# Reading the interface between a minibinder and a DUF6197 protein

The target is a DUF6197 family protein from Rhizobium ruizarguesonis, possibly a single domain of it. Its site combines loops carrying tyrosine and isoleucine side chains with a neighbouring helical surface. The binder is a 74-residue helical protein that presents its third helix to this site.

Target sequence: MNPIRILHVLTQAQELIRDPEHWAKEAYYATACGKIATINTATCFCMAGAVRKVMGTGEDPLPALRILRSLLPNGTHDNTEGPILVWNDFPERTHDEVMELFDKAKELARANAA

Starting binder: MTPAERISKLADEYVEIIEKADDKDLDGVYEFLAGQIQEKSDATDDEDIKELLREAHRRLFVAYAKRLIAIAAQ

Modelled complex:
């Protein structure tokens, strides 16, 4: 996936959850009441769910997820997505922190596109 | 119960098992429970059920990872 597409995906994913009421913990896809939903019925998303929603089923989400992962503390996991899920779901995680992470991810994607 | 409610209850039960597992057993318990979810997913052609099971797996993984973080902090 080219850097311009990655930047676009990150931008659209951030917009899906820019409203704090559309950002979910503990689910990829949820309704406004926090009930589990499918990709097609969801109105709320975790960070990884938002990326996957933008890309749908036909495109590999890992290149965009790697950008987000690269901005998180290193761990012992080789998994790209797992650390994103844990960081998203940490009890003290705030919506402002999520928006800041996406802002930094877009900056990095923009730099890679240069 | 709807399939979503049934799978959510399954996830609640599996998460509780992870939360109560001894540190030494944690990896084996996680692998077994994750395997059970995968087996249920392989047993159906219903894409909505598969998606609900992926949500259950997500919950299980996060619970497991939180245990690993807590153990490493000791």
């Amino acid at each position: 996936m080219n850097p311009i597409r990655i930047l676009h995906v990150l931008t659209q994913a951030q917009e899906l959850i820019r409203d704090p009421e559309h950002w979910a913990k503990e689910a990829y896809y949820a309704t406004a009441c926090g009930k589990i939903a499918t990709i097609n019925t969801a109105t709320c998303f975790c960070m990884a769910g938002a990326v996957r929603k933008v890309m749908g089923t036909g495109e590999d989400p890992l290149p965009a997820l790697r950008i987000l992962r690269s901005l998180l503390p290193n761990g012992t996991h080789d998994n790209t997505e797992g650390p994103i899920l844990v960081w998203n779901d940490f009890p003290e995680r705030t919506h402002d922190e999520v928006m800041e992470l996406f802002d930094k991810a877009k900056e990095l994607a923009r730099a890679n596109a240069a | 119960m709807t399939p979503a409610e049934r799978i959510s209850k399954l996830a609640d039960e599996y998460v509780e098992i992870i939360e109560k597992a001894d540190d030494k057993d944690l990896d084996g318990v996680y692998e077994f429970l994750a395997g059970q979810i995968q087996e249920k997913s392989d047993a159906t052609d219903d894409e909505d059920i598969k998606e609900l099971l992926r949500e259950a797996h997500r919950r299980l993984f996060v619970a497991y990872a939180k245990r690993l973080i807590a153990i490493a902090a000791q």

All structures here are computed, and every change in binding is a prediction, not a measurement. Each round places mutations in the template, the best binder so far, and compares the two.

## The middle of helix 3 and its flanks

In round 1, Glu51Pro, Arg58Gln and Phe61Ile presumably make the binder far inferior to the template. In the starting complex, Glu51 hydrogen-bonds to the backbone of target Ile39, Arg58 forms a salt bridge with target Asp89, and Phe61 rests on target Gly82. The variant cannot be placed reliably on the target. Glutamine lacks the charge for a salt bridge and proline tends to disrupt helices, but their effects cannot be separated.

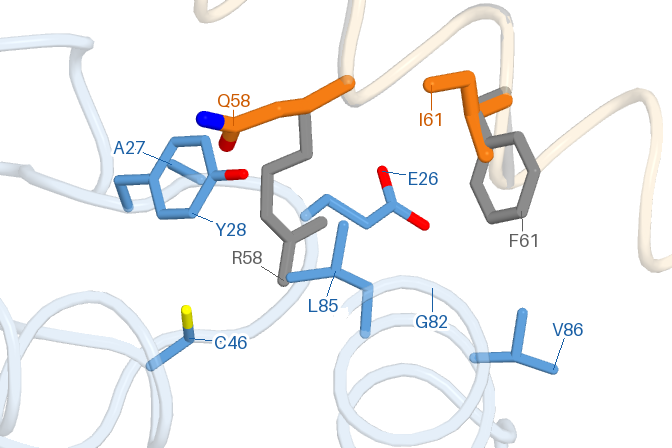
Arg58Gln and Phe61Ile laid onto the template's pose near target Tyr28, Gly82 and Leu85, with old side chains gray, new ones orange and target residues blue. The close-ups each come from a single predicted structure, whose polar contacts are dashed; the discussion ignores those that don't recur across predictions.

Round 2 tests Asp48His, Phe61His and Lys66Ile, and binding is predicted to be far worse. Again no dependable pose emerges. Asp48 and Lys66 only graze the target, so the clearest contact at stake is that of Phe61. Glycine leaves an open patch on a helix, which a phenyl ring may cover better than a polar histidine.

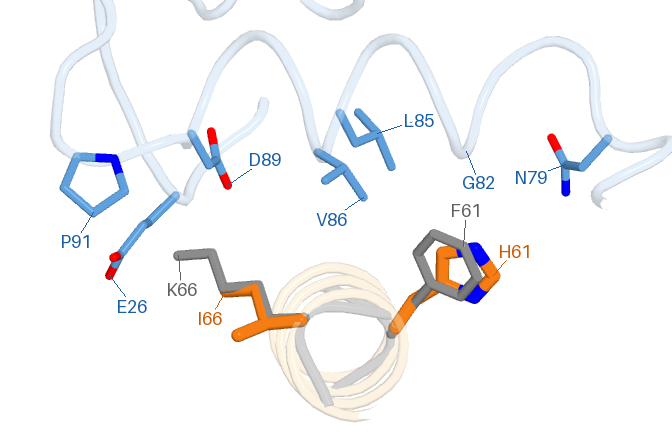
Phe61His and Lys66Ile laid onto the template's pose near target Gly82, Asp89 and Pro91.

The predicted effect of Lys66Val, in round 3, is weaker binding. Lysine brushes target Glu26, Asp89 and Pro91, whereas valine makes no lasting contact. The binder's Arg54 gains target Tyr28, but its Val62 loses target Asp89. A short, branched side chain may have too little reach here.

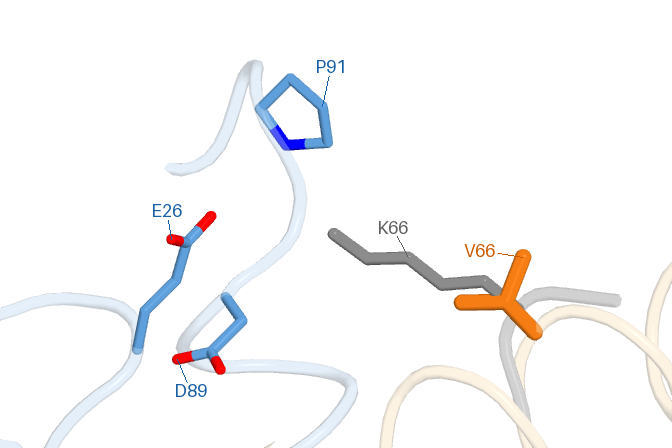
Lys66Val with target Glu26, Asp89 and Pro91.

In round 4, Glu55Arg, Arg58Ile and Phe61Leu likely disfavor complex formation severely, and the pose becomes uncertain. The template's Glu55 hydrogen-bonds to the backbone of target Tyr28 and Tyr29. Glutamate accepts hydrogen bonds and arginine donates them, so a direct substitution is improbable. The salt bridge at 58 and the ring at 61 are removed as well.

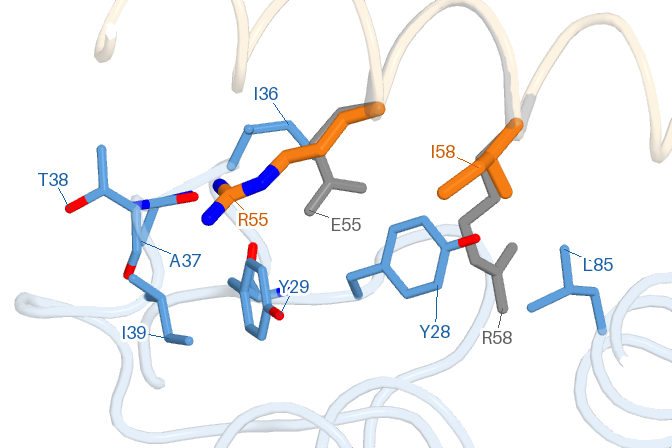
Arg58Ile and Glu55Arg laid onto the template's pose near target Tyr28, Tyr29 and Leu85.

For the Arg58Gln and Ala65Thr variant of round 5, predicted binding strength shrinks sharply, with no settled pose. Ala65 only skims target Val86, while Arg58 lies against target Glu26, Ala27, Tyr28 and Leu85 and pairs with Asp89. The loss of arginine is the likelier cause, although threonine could also crowd the interface.

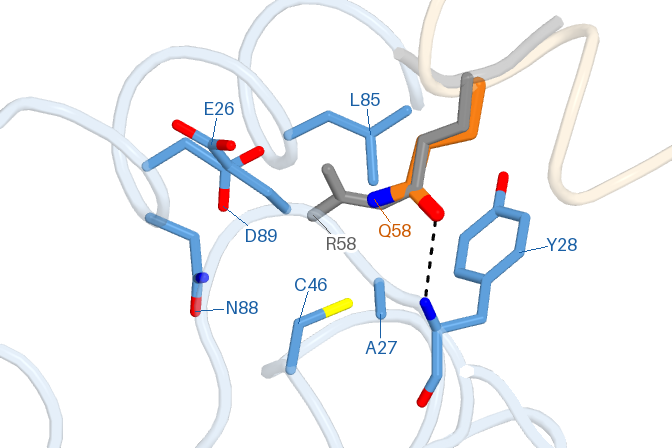
Arg58Gln with target Glu26, Tyr28, Leu85 and Asp89.

Round 6 brings Arg58Lys and Ala65Val, which presumably leave the binder far inferior to the template. Lysine keeps the positive charge, yet the variant has no reliable placement. Arginine's longer reach and flat guanidinium group may matter beyond its charge, though the valine could share the blame.

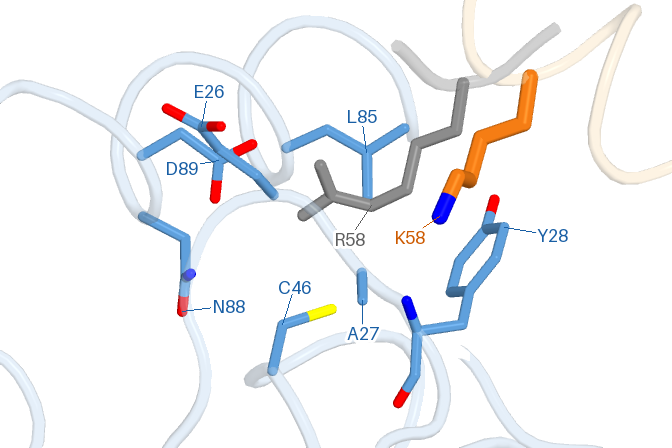
Arg58Lys with target Glu26, Tyr28, Leu85 and Asp89.

Round 7 compares Arg54Leu, Arg58Ala and Leu68Glu with the template, and computed binding is far worse. Arg54 has only a glancing contact with target Tyr28, and Leu68 has no regular partner. Alanine, however, removes nearly the whole side chain at 58, which plausibly explains why no convincing complex is found. The starting design remains the template.

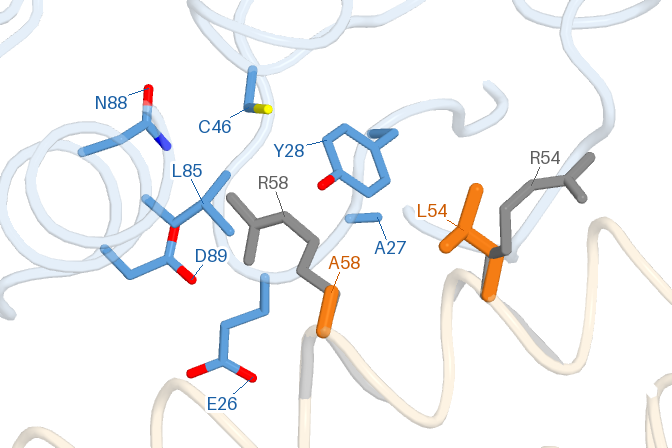
Arg58Ala and Arg54Leu laid onto the template's pose near target Tyr28, Leu85 and Asp89.

## Along the target's tyrosine loop

In round 8, the expected effect of Glu51Trp is that binding gets weaker. Tryptophan lies against target Tyr29, Thr38 and Ile39, as glutamate does, but lacks the hydrogen bond to the Ile39 backbone. The binder's Val62 also loses target Asp89. Extra hydrophobic bulk apparently does not repay the loss of a hydrogen-bond acceptor.

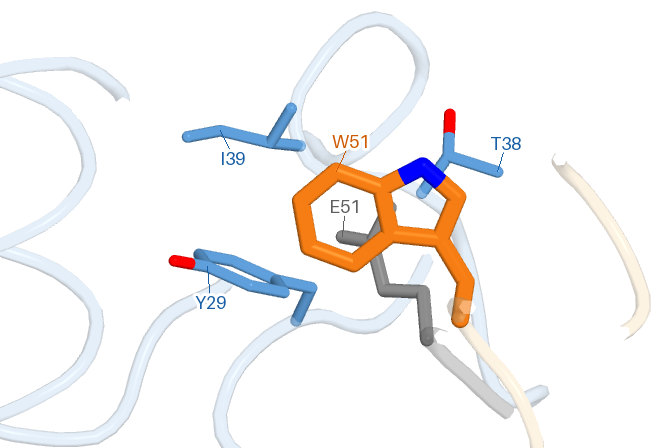
Glu51Trp with target Tyr29, Thr38 and Ile39.

Leu52Phe and Glu55Lys, in round 9, likely disfavor complex formation strongly, leaving the pose unresolved. Leu52 sits at the fringe of target Ile36, where a ring might be cramped. Lysine at 55, like arginine in round 4, puts a donor where the target's backbone seems to need an acceptor.

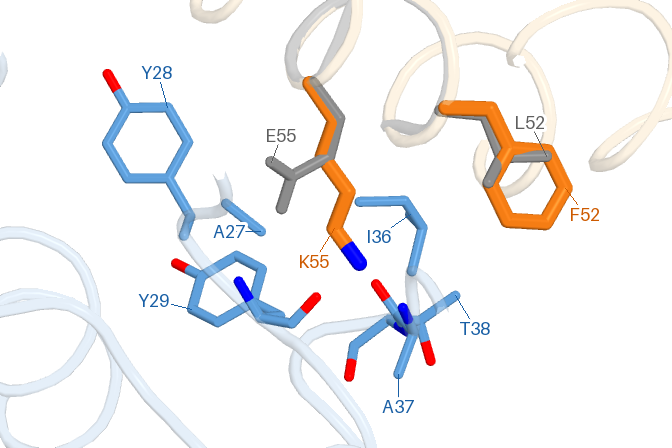
Glu55Lys and Leu52Phe laid onto the template's pose near target Tyr28, Tyr29 and Ile36.

For the round 10 variant, with Lys9Glu, Asp48Glu and Arg54Phe, predicted binding strength grows, and it becomes the template. Where arginine merely grazes target Tyr28, Phe54 settles against target Tyr28, Tyr29 and Arg52. Phe61 adds target Asn79 and Glu81, and Ala65 meets target Gly82, although Glu51 loses its backbone hydrogen bond and Val62 its contact with target Asp89.

An aromatic ring suits tyrosine neighbours, and removing a positive charge near target Arg52 could ease repulsion. Neither new glutamate holds a contact, so Phe54 is the natural explanation, but it is not tested alone.

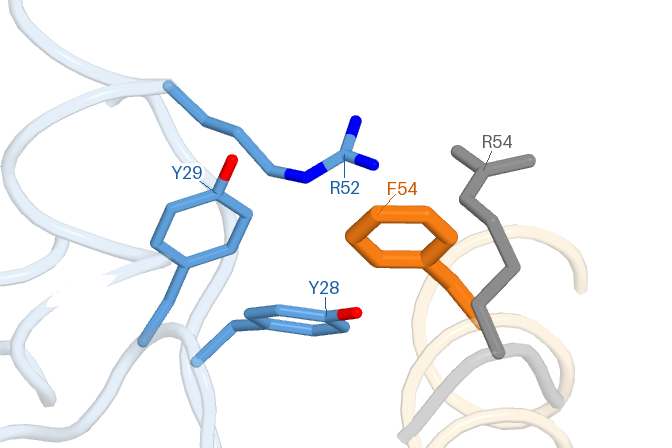
Arg54Phe with target Tyr28, Tyr29 and Arg52.

## The outer edges of the interface

In round 11, Leu68Asp presumably makes the binder superior to the template, and it is carried forward. Leucine and aspartate both just brush target Asn79, so the contacts do not explain the gain.

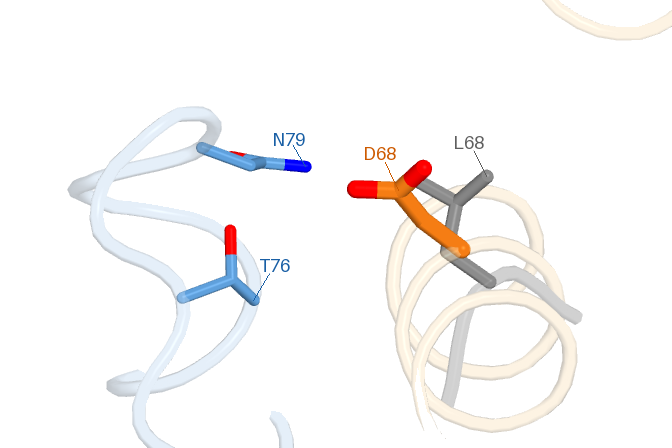
Leu68Asp with target Thr76 and Asn79.

Round 12 sets Glu55Asn and Lys66Leu against the template. Predicted binding is better, and both mutations are kept. Asn55 retains the hydrogen bonds to the backbone of target Tyr28 and Tyr29 and adds one to Ala37. Its amide can both donate and accept, which suits an exposed loop backbone. Position 66 moves from target Val86 to Phe90, a fitting hydrophobic partner for leucine.

The pose also shifts. The binder's Ser8 hydrogen-bonds to the backbone of target Ile36, Glu48 meets target Thr38 and Glu51 meets target Tyr29. Meanwhile Phe54, Phe61 and Ala65 give up target Tyr29, Glu81 and Gly82, respectively. The credit belongs to the pair of mutations.

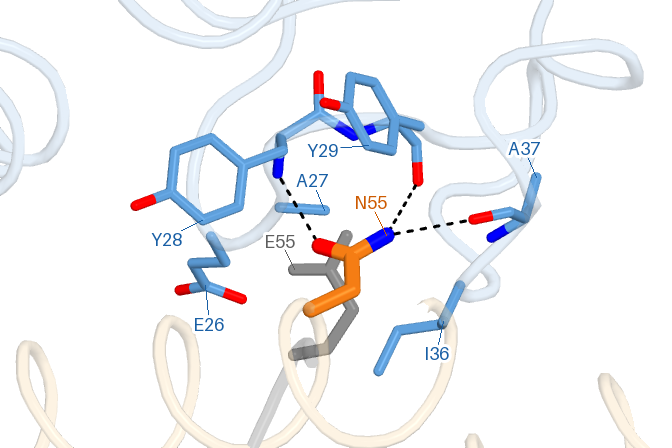
Glu55Asn with target Tyr28, Tyr29, Ile36 and Ala37.

The modelled effect of Ala11Phe, in round 13, is weaker binding. This helix 1 alanine lightly touches target Ile36, but the larger ring finds no stable partner. The binder's Ile7 and Leu52 gain target Ile36, and Arg59 forms a salt bridge with target Glu26. Against that, Ser8 loses its hydrogen bond, Glu51 leaves target Tyr29 and Asn55 no longer rests against target Tyr28. The added bulk may disturb how the binder sits on the loops.

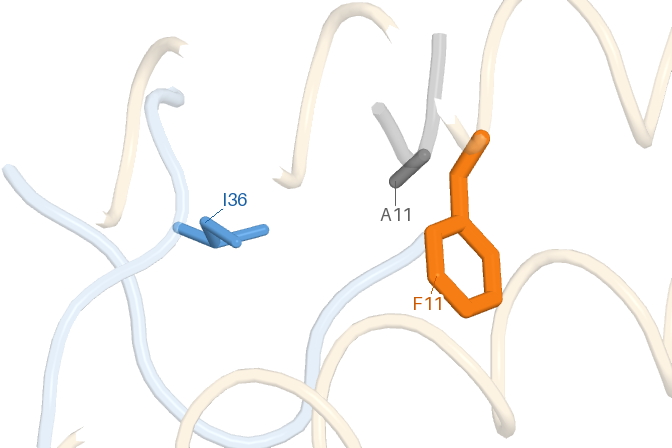
Ala11Phe with target Ile36.

## Between the target's loops and its helix

In round 14, Asn55Lys and Phe61His likely disfavor complex formation by a wide margin. Lys55 touches target Ile36 but makes none of asparagine's backbone hydrogen bonds. His61 remains engaged, hydrogen-bonding to target Asn79 and the Gly82 backbone, though it loses target Val86. The pose shifts, and the binder gains some contacts while losing those of Ser8 and Glu48. New polar bonds at the target's helix seem not to replace those lost at its loops.

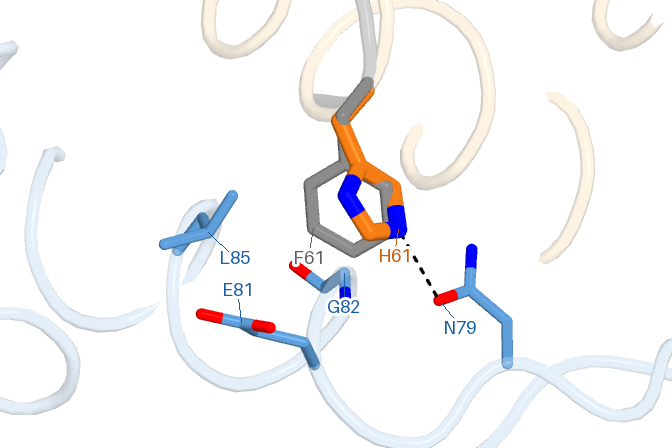
Phe61His with target Asn79, Glu81, Gly82 and Leu85, the template laid onto the new pose.

For the Glu51Arg variant of round 15, expected binding strength falls steeply, and no trustworthy pose remains. In this template Glu51 again bonds to the backbone of target Ile39, between Tyr29 and Thr38. Arginine reverses the charge and, like tryptophan, cannot act as a side-chain acceptor. Because it is the only mutation, the loss can be assigned to position 51.

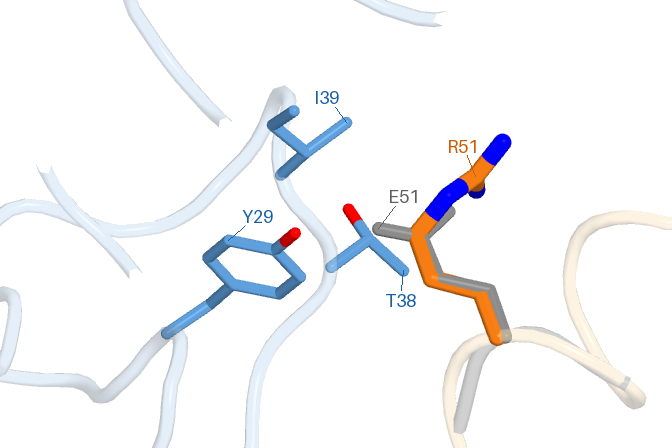
Glu51Arg laid onto the template's pose near target Tyr29, Thr38 and Ile39.

Phe54Leu and Asn55Ile, in round 16, presumably make the binder far inferior to the template, and its placement is unclear. Leucine removes the ring that meets target Tyr28 and Arg52. Isoleucine has no polar group in its side chain and would probably leave the loop backbone without the partner that Asn55 provides.

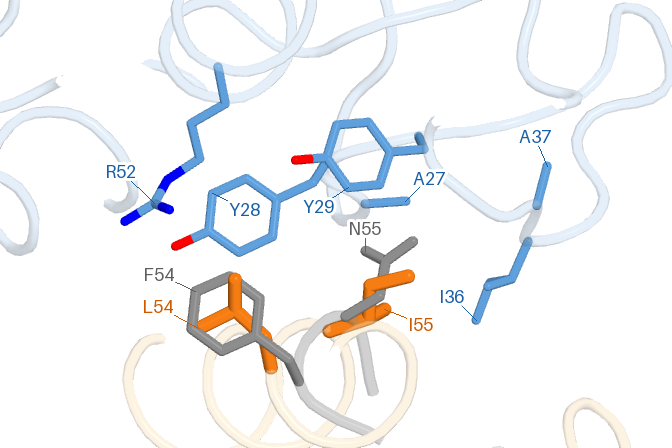
Asn55Ile and Phe54Leu with target Tyr28, Tyr29, Ala37 and Arg52.

Round 17 tries Phe54Met and Asn55Tyr, and the predicted binding is far worse, again without a defined pose. Methionine offers target Tyr28 a flexible chain in place of a flat face. Tyrosine can hydrogen-bond, but its hydroxyl probably lies too far out to reach the backbone groups that asparagine uses.

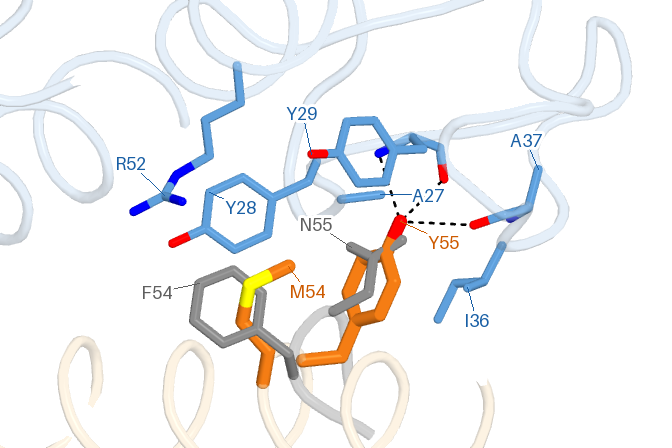
Asn55Tyr and Phe54Met with target Tyr28, Tyr29, Ala37 and Arg52.

In round 18, the predicted effect of Glu51Lys, Arg59Ile and Phe61Tyr is much weaker binding, with no secure placement. Lysine repeats the charge reversal at 51, which may be enough. Isoleucine also cannot reproduce the hydrogen bonds from Arg59 to the backbone of target Glu26 and Gly34. Tyrosine adds a hydroxyl to the ring that covers target Gly82, Leu85 and Val86, with unknown effect.

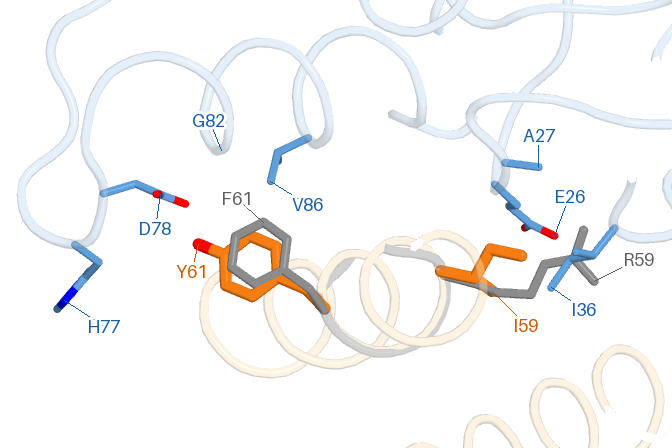
Phe61Tyr and Arg59Ile laid onto the template's pose near target Glu26, Ile36, Gly82 and Val86.

Glu51Asp and Leu66Gln, in round 19, likely disfavor complex formation. Aspartate keeps the bond to the backbone of target Ile39 and stays beside Tyr29 and Thr38, but no longer packs against Ile39. Glutamine leaves target Phe90 and only skims Asp89. The binder also loses Ser8's hydrogen bond and Arg59's packing against target Glu26. Either the shorter acid or the lost hydrophobic contact could be responsible.

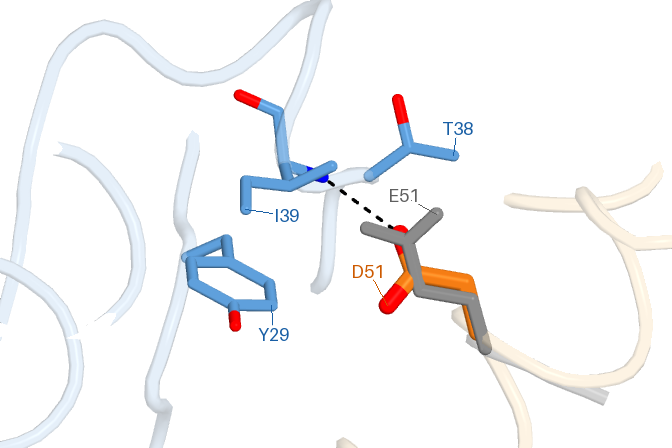
Glu51Asp with target Tyr29, Thr38 and Ile39.

## The assembled interface

The best design is the template from round 12, carrying Lys9Glu, Asp48Glu, Arg54Phe, Glu55Asn, Lys66Leu and Leu68Asp. It is predicted to bind far better than the start, with a confidently modelled interface.

Final binder: MTPAERISELADEYVEIIEKADDKDLDGVYEFLAGQIQEKSDATDDEEIKELLFNAHRRLFVAYALRDIAIAAQ

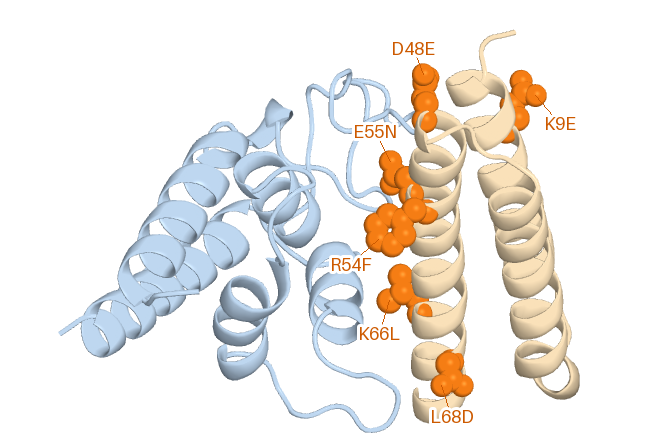
The whole final complex, with the target pale blue, the binder pale orange and the side chains that differ from the start as orange spheres.

At the target's loops, the predictions favor a binder that satisfies exposed backbone. That means glutamate at 51 for target Ile39 and a compact amide at 55 for target Tyr28, Tyr29 and Ala37, supported by Ser8 and Arg59. Beside them, an aromatic ring at 54 suits target Tyr28 and Arg52, and arginine at 58 spans the site to pair with target Asp89. Along the target's helix, the favored face is hydrophobic: Phe61 over target Gly82, Val62 against target Leu85, and Leu66 and Ile69 against target Phe90. Aspartate is preferred to leucine at 68, for reasons the contacts do not reveal.

The predictions argue against positive or bulky side chains at 51 and 55, a large ring at 11, and valine at 66. Every variant that replaces Arg58 or Phe61 also fares far worse, although always alongside other mutations, so keeping both is the cautious choice.